The target is ribosome-binding factor A from an unclassified Nitrospirota bacterium. Its binding site is a mostly helical surface, rich in arginine and glutamate, with a hydrophobic patch and adjoining loops.

The target sequence, possibly a single domain of the protein, is: MDRVADQVREEVADILLRRLADPRVAGVSVTHVTVSRDLKHARVLVSVLGGSESRQAADALAALGRAAGFIRAELGSRLTLRCVPELRFEIDAAVARGDRLMDMIRSVAGGKPAPPDSPDSSS

The starting binder is an antibody Fv: VH: QVQLVQSGGEVKKPGASVKVSCKASGYTLTKGALSWVRQAPGQGLEWMGWIRIRYGKTKYAQKVQGRVSMTIDTHTSTANMELRSLRSDDTAVYYCAKDWAGSSYNALYSHFAVWGQGTTVTVSS VL: DVVMTQSPLSLPVTLGQPASISCRSSQSLFHEFLGQVLSWFQQRPGQSPRRLIYKVSNRDSGVPDRFSGSGSGTDFTLKISRVEAEDVGVYYCMQDLQSRYTFGGGTKVEIK

Computed backbone of the complex, before any changes:
């Protein structure tokens, strides 16, 4: 279970970084993947430069949604899984909560933007 | 600098097998795909197949399907291509080529960014 | 498989003059998510191939700016604005639309 989720996370992250030509996904990082017990569905949680509630985030999710079938096919060409899970892309709620907290801190303190999460695990 | 260094040339008889190696220098083979391309004397380039490095998934050109095996030893960063049941029309220079050189961000994904020097295989009676 | 047709097969050029090489594919190379997957390679006499251009018009590092690529759909062009002696060799286009790479037949550039 966890091994499949790790494989999906690593390969989807690479596809987003190195294969897709759509500039709307250039600032997207994969943070977490969960896979259903029957291995037919995967939730791919992402963070987006510009913040989780930005226009860039909405555009990125729409672009990922349209590309989901292509990304799944590319995943099949990379992995040795018998059945490649269907992919659903969502904003990572934990990252969205963190962005809100940092925005609140900045509005009180006149502070600086929070450091972004790193998308590249160097794996 | 990323380099692909191939094994030396070989002369083989029809029906034999040949194994050509391709070692990465300045980059550890961990991600992406590595292709093999051959060029018969006086002819153009012919793609033979690729291997996806991480999990070893392969895709072979139809002309060589069933006779070719591609593998990667990630510990030594060495790719190998074995071609079996050699025929005289397998005489060619064999190249390995990598889709991108390491983790360079400026290299948008694209094929055959780095090439080996080539290995001449001659198949003669 | 996608067939790649190059013209001319042989291109004698005077030093300092422009050269233009055509590549035509049997089907559109546009991919909604990958863009246009067309590359150009140079093979100098006695050497391994070298990539010059990827995704139609992007020059690789170290490729002189006298090389430029253009085109869309099924028709693509490699131009050399001023041919130099070191540009002698065979030039190949290549596509990756279906994860099965095919090369054009090559265009031999020679100095007159």
């Amino acid at each position: 279970m966890d091994r499949v989720a790790d494989q999906v996370r690593e390969e989807v992250a690479d596809i987003l970084l190195r294969r897709l030509a759509d500039p709307r996904v250039a600032g997207v990082s994969v943070t977490h993947v969960t896979v259903s017990r029957d291995l037919k569905h995967a939730r791919v949680l992402v963070s987006v430069l510009g913040g989780s509630e930005s226009r860039q985030a909405a555009d990125a999710l729409a672009a990922l949604g349209r590309a989901a079938g292509f990304i799944r096919a590319e995943l099949g060409s990379r992995l040795t899984l018998r059945c490649v899970p269907e992919l659903r892309f969502e904003i990572d709620a934990a990252v969205a909560r963190g962005d809100r907290l940092m925005d609140m801190i900045r509005s009180v303190a006149g502070g600086k933007p929070a450091p972004p999460d790193s998308p590249d695990s160097s794996s | 600098q990323v380099q692909l260094v191939q094994s030396g040339g070989e002369v083989k008889k029809p029906g034999a097998s040949v194994k050509v190696s391709c070692k990465a220098s300045g980059y550890t083979l961990t991600k992406g795909a590595l292709s093999w391309v051959r060029q018969a004397p006086g002819q153009g380039l012919e793609w033979m197949g690729w291997i996806r490095i991480r999990y070893g998934k392969t895709k072979y050109a139809q002309k060589v399907q069933g006779r070719v095996s591609m593998t990667i030893d990630t510990h030594t960063s060495t790719a190998n291509m074995e071609l079996r049941s050699l025929r005289s029309d397998d005489t060619a220079v064999y190249y390995c080529a990598k889709d991108w050189a390491g983790s360079s961000y400026n290299a948008l994904y694209s094929h055959f960014a780095v090439w080996g020097q080539g290995t001449t295989v001659t198949v003669s009676s | 498989d996608v067939v790649m047709t190059q013209s001319p097969l042989s291109l004698p050029v005077t030093l300092g003059q422009p050269a233009s090489i055509s590549c035509r594919s049997s089907q559109s190379l546009f991919h909604e998510f990958l863009g246009q997957v067309l590359s150009w390679f140079q093979q100098r006499p006695g050497q391994s191939p070298r990539r010059l251009i990827y995704k139609v018009s992007n020059r690789d590092s170290g490729v002189p700016d006298r090389f430029s690529g253009s085109g869309s759909g099924t028709d693509f062009t490699l131009k050399i604005s001023r041919v130099e002696a070191e540009d002698v060799g065979v030039y190949y286009c290549m596509q990756d639309l279906q994860s099965r790479y095919t090369f054009g037949g090559g265009t031999k550039v020679e100095i007159k």

All structures and binding effects described here are computed, and none is measured. Binder residues carry H: for the heavy chain or L: for the light chain, while target residues have no prefix. Numbering runs sequentially along each chain.

In the starting model, CDR-H2 forms salt bridges from H:R52 to E74 and from H:R54 to E10. CDR-H3 lies against R18 and R19, CDR-L1 gathers around F70, and L:D96 in CDR-L3 pairs with R19. Each mutant is made from, and compared with, the best design so far, called the incumbent.

What happens when L:F33D, L:L34W and L:D96W are combined?

The mutant ranks far lower, so the starting design stays. L:F33 rests against R66, A67 and F70, L:L34 against R19 and F70, and L:D96 offsets the charge of R19. The mutant cannot be placed reliably, but a carboxylate beside F70, added bulk and the removal of a salt bridge are all plausible costs.

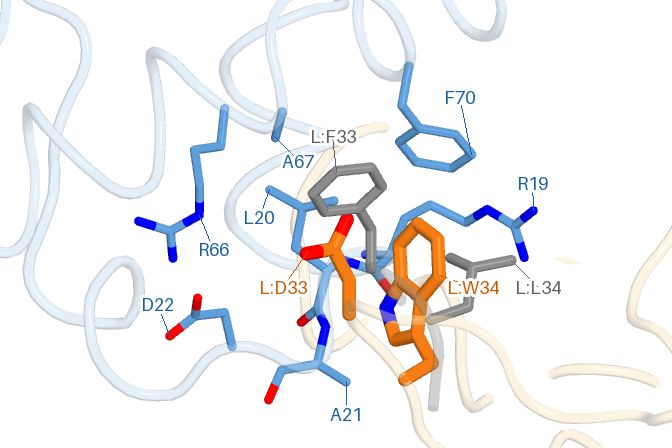
L:F33D and L:L34W are overlaid on the earlier pose near R19, R66, A67 and F70, with old side chains gray, new ones orange and target residues blue. The close-ups each come from a single predicted structure, whose polar contacts are dashed; the discussion ignores those that don't recur across predictions.

How does the design fare with H:R54Y, H:Y109T and L:K55V?

Computed binding goes down sharply, and nothing is kept. The mutations remove the charge that pairs with E10, the ring lying against R18 and R19, and a CDR-L2 lysine that grazes R19 and A21. The first two losses seem the likelier causes, though there is no dependable structure to check.

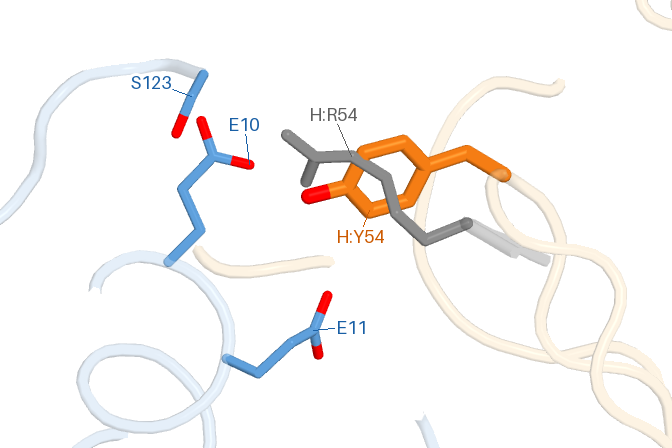
H:R54Y is overlaid on the earlier pose beside E10 and E11.

What do H:R52Y and L:L34I do together?

This mutant is expected to be a stronger binder and becomes the incumbent. H:R52 pairs with E74 but also holds a positive charge close to R78. Tyrosine gives up the salt bridge, and instead packs against and hydrogen-bonds to E11 and R78. Nearby, H:Y55 gains a hydrogen bond to E11, and H:R54 settles against E10. L:I34 touches R19 and F70 as leucine does, so relief of repulsion at H:52 is a reasonable explanation, although neither mutation is tested alone.

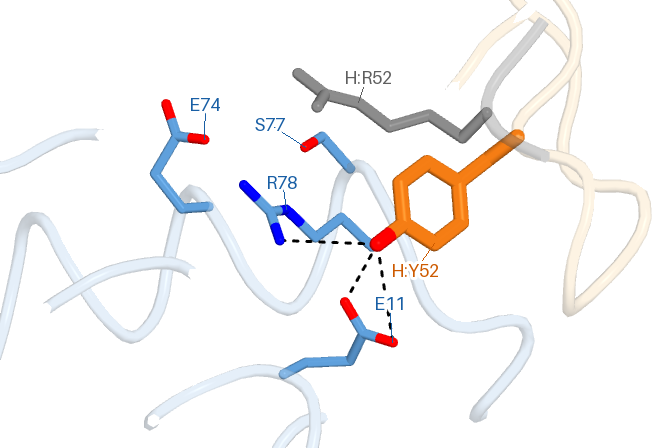
H:R52Y is shown among E11, E74, S77 and R78.

Where do H:Y52D and L:D96E leave the design?

It is far less likely to bind, by the model, and the incumbent stands. Aspartate removes the ring that meets E11 and R78 and may repel E11, while glutamate at L:96 keeps the charge but lengthens its reach. With the mutant's placement uncertain, either could be responsible.

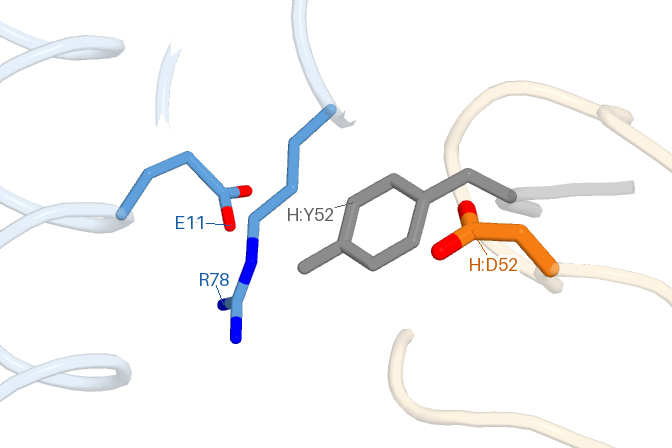
H:Y52D is shown with E11 and R78.

What is the effect of H:A33Y alone?

Computed binding goes up, and the mutation is carried forward. Alanine at this CDR-H1 position makes no lasting contact, whereas tyrosine just reaches E74, S77 and R78. H:R54 also trades its packing against E10 for a salt bridge with E11. The gain belongs to this mutation, perhaps through filling space or shifting neighbors, since its own contacts are light.

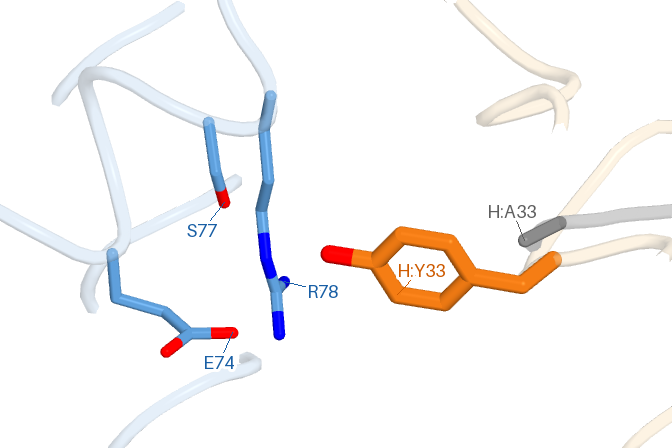
H:A33Y appears beside E74, S77 and R78.

How does a mutant with H:Y55M, L:F33L and L:D96S compare?

It ranks far lower and is dropped. H:Y55 lies against Q7, E11 and L79 and donates a hydrogen bond to E11, which methionine cannot do. The other mutations take away the aromatic ring beside F70 and the acid that initially pairs with R19. No trustworthy pose emerges to show which loss matters most.

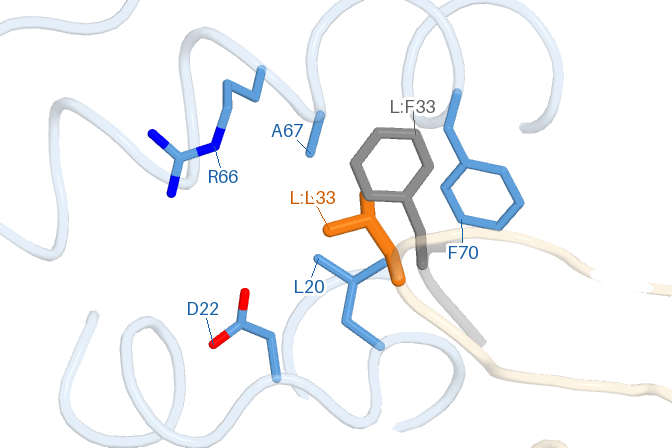
L:F33L is shown near L20, R66, A67 and F70.

What follows from H:Y55K, H:Y105I and H:Y109K?

A much weaker binder is expected, so the incumbent remains. Besides H:Y55, the mutant loses two CDR-H3 tyrosines: H:Y105, which touches L17 and R18, and H:Y109, which leans on R19 and hydrogen-bonds to it. The new arrangement is unresolved, but a lysine near those arginines could add repulsion to the lost packing.

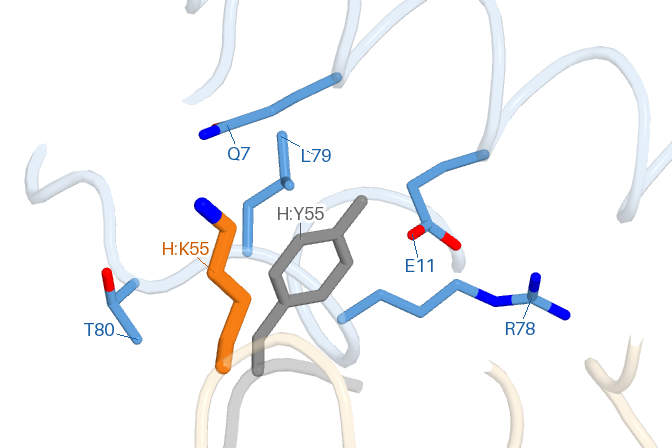
H:Y55K is shown with Q7, E11, R78 and L79.

And what of H:Y52V, H:Y105D and H:Y109A?

Computed binding goes down, and these mutations are set aside. H:V52 only brushes S77 and R78, without the tyrosine's hydrogen bonds. H:D105 has no stable contact, H:A109 scarcely reaches R18, and H:R54 loses its bridge to E11. New contacts from H:K57 to S77 and from H:W100 to D14 apparently cannot make up for the missing rings.

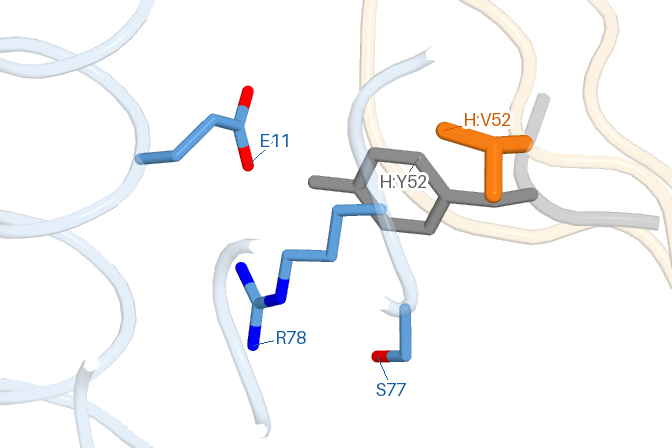
H:Y52V appears with E11, S77 and R78.

What comes of combining H:A107G, L:H31N and L:S99K?

The mutant ranks higher, and all three mutations enter the incumbent. In CDR-L3, L:S99 only grazes R19, but lysine forms a salt bridge with E74 and lies against S77, despite the like charge of R19 nearby. H:G107 comes just within reach of R18, while L:N31 has less contact with F70 than histidine does. Elsewhere, H:Y33 gains a hydrogen bond to S77, H:Y109 meets R18, and H:Y105 leaves L17. Pairing E74 again may drive the gain, but the lysine is not tested separately.

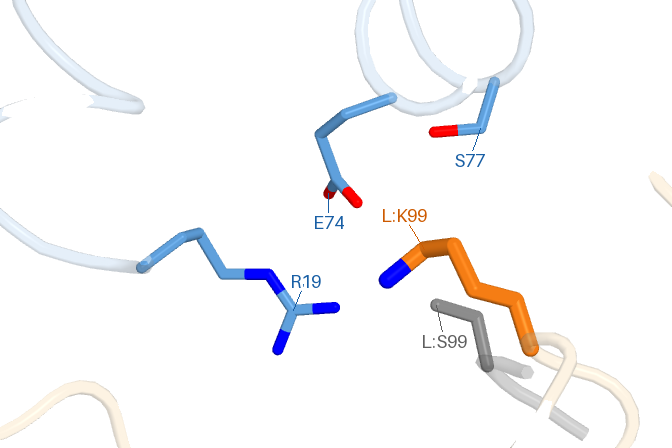
L:S99K is shown with R19, E74 and S77.

How do H:K31R and H:D99E affect the prediction?

Computed binding is essentially unchanged, and the incumbent is retained. Unlike the lysine it replaces, H:R31 reaches the target, forming a salt bridge with D14. It also approaches R18, which may cancel the benefit. Neither acid at H:99 holds a contact with the target.

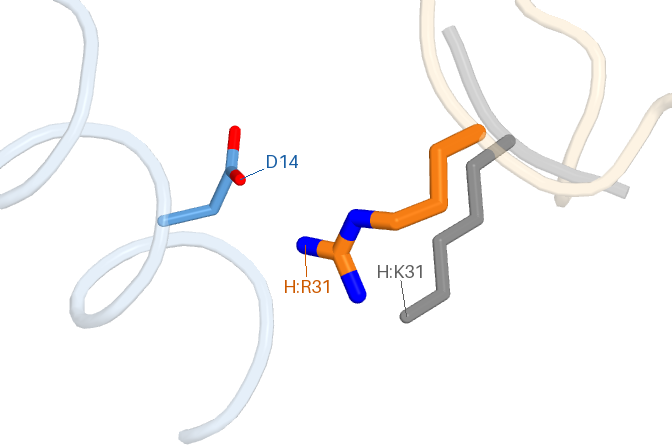
H:K31R is shown beside D14.

What do L:F33L and L:I34Q bring?

By the model, this mutant is less likely to bind, and it is not kept. L:L33 preserves the backbone hydrogen bond with A21 and the packing against A67 and F70, but exchanges R66 for L20. L:Q34 keeps F70 and loses R19. A poorer fit around the hydrophobic patch may outweigh new contacts from H:Y33 to E74 and from H:L108 to R18.

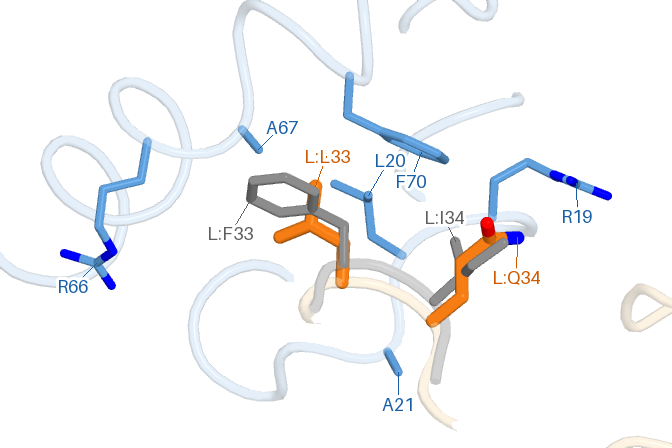
L:F33L and L:I34Q appear among R19, L20, A21, R66, A67 and F70.

Where does a mutant with H:Y109F and L:I34F rank?

It ranks lower, leaving the incumbent in place. H:F109 still lies against R18 and R19, L:F34 adds L20 to its contacts with R19 and F70, and H:Y33 gains a hydrogen bond to E74. These contacts do not explain the decline.

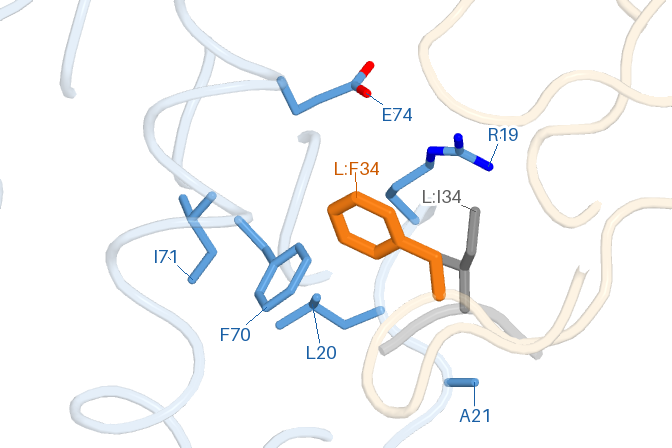
L:I34F is shown near R19, L20 and F70.

What happens with H:Y52M, H:Y105E and L:I34E?

Computed binding falls steeply, and the mutant is discarded. H:M52 keeps R78 but loses E11, and H:E105 gives up the tyrosine's contact with R18. H:W50 also comes away from S77, and H:Y109 from R19. L:E34 retains its packing and adds a salt bridge with R19, which seems too little to repay the heavy chain's losses.

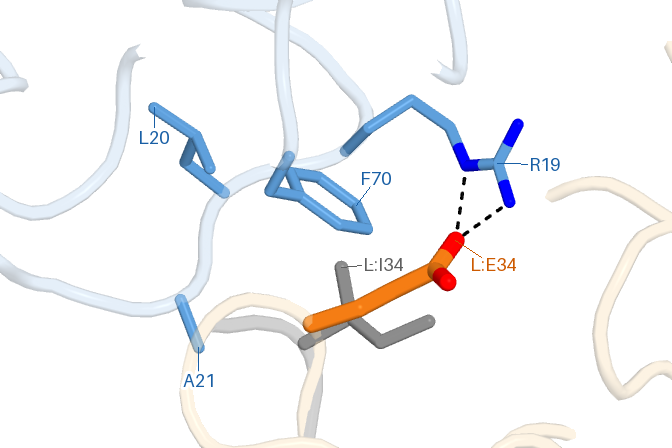
L:I34E is shown with R19, L20, A21 and F70.

How does the pairing of H:K31R with L:F33H turn out?

It ranks about level with the incumbent, which stays. This time H:R31 makes no lasting contact, casting doubt on its earlier bridge to D14. L:H33 loses R66 but keeps the backbone bond with A21 and the packing against A67 and F70, suggesting that another flat ring can serve here.

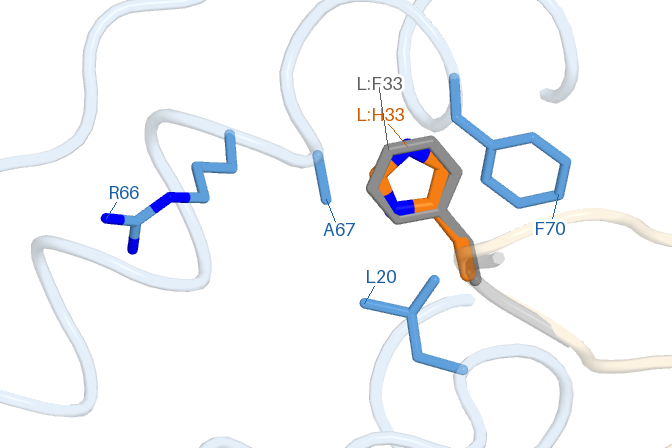
L:F33H appears beside L20, R66, A67 and F70.

The best design overall carries H:A33Y, H:R52Y, H:A107G, L:H31N, L:L34I and L:S99K. It ranks far higher than the start, and its interface is predicted with confidence.

Its sequence is: VH: QVQLVQSGGEVKKPGASVKVSCKASGYTLTKGYLSWVRQAPGQGLEWMGWIYIRYGKTKYAQKVQGRVSMTIDTHTSTANMELRSLRSDDTAVYYCAKDWAGSSYNGLYSHFAVWGQGTTVTVSS VL: DVVMTQSPLSLPVTLGQPASISCRSSQSLFNEFIGQVLSWFQQRPGQSPRRLIYKVSNRDSGVPDRFSGSGSGTDFTLKISRVEAEDVGVYYCMQDLQKRYTFGGGTKVEIK

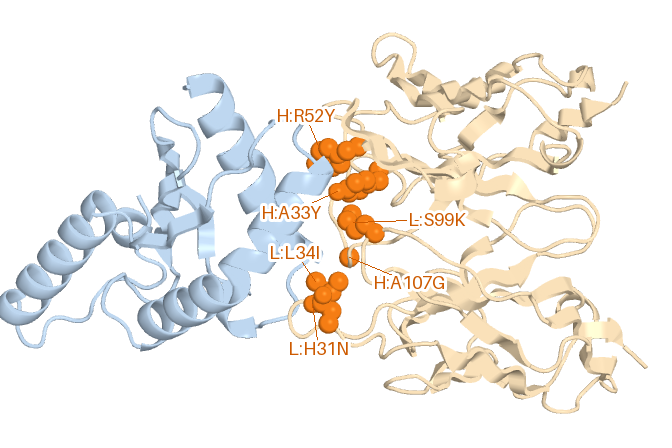
The final complex has the target in pale blue and the binder in pale orange, with side chains that differ from the start as orange spheres.

Against this target, the predictions favor tyrosines laid along charged side chains: H:Y52 and H:Y55 around E11, R78 and L79, and H:Y105 and H:Y109 against R18 and R19. Tyrosine suits such a surface because it offers both a broad face and a hydrogen-bonding hydroxyl. H:Y33, beside S77, is the only gain traced to a single mutation. Around these rings, the modelled interface pairs H:R54 with E10, L:K99 with E74 and L:E32 with R66, while H:K57 hydrogen-bonds to the backbone of G76 and L79 and H:W50 rests on S77. At the F70 patch, the predictions favor a flat ring at L:33 and a medium-sized aliphatic residue, such as isoleucine, at L:34.

They disfavor replacing the interface tyrosines with small, aliphatic or charged residues, even acids that look complementary to a nearby arginine. Mutants with an aromatic or polar residue at L:34, or with L:D96 replaced, also rank lower. Because these losses all come from combined mutations, each is a caution about a position and falls short of isolating its effect.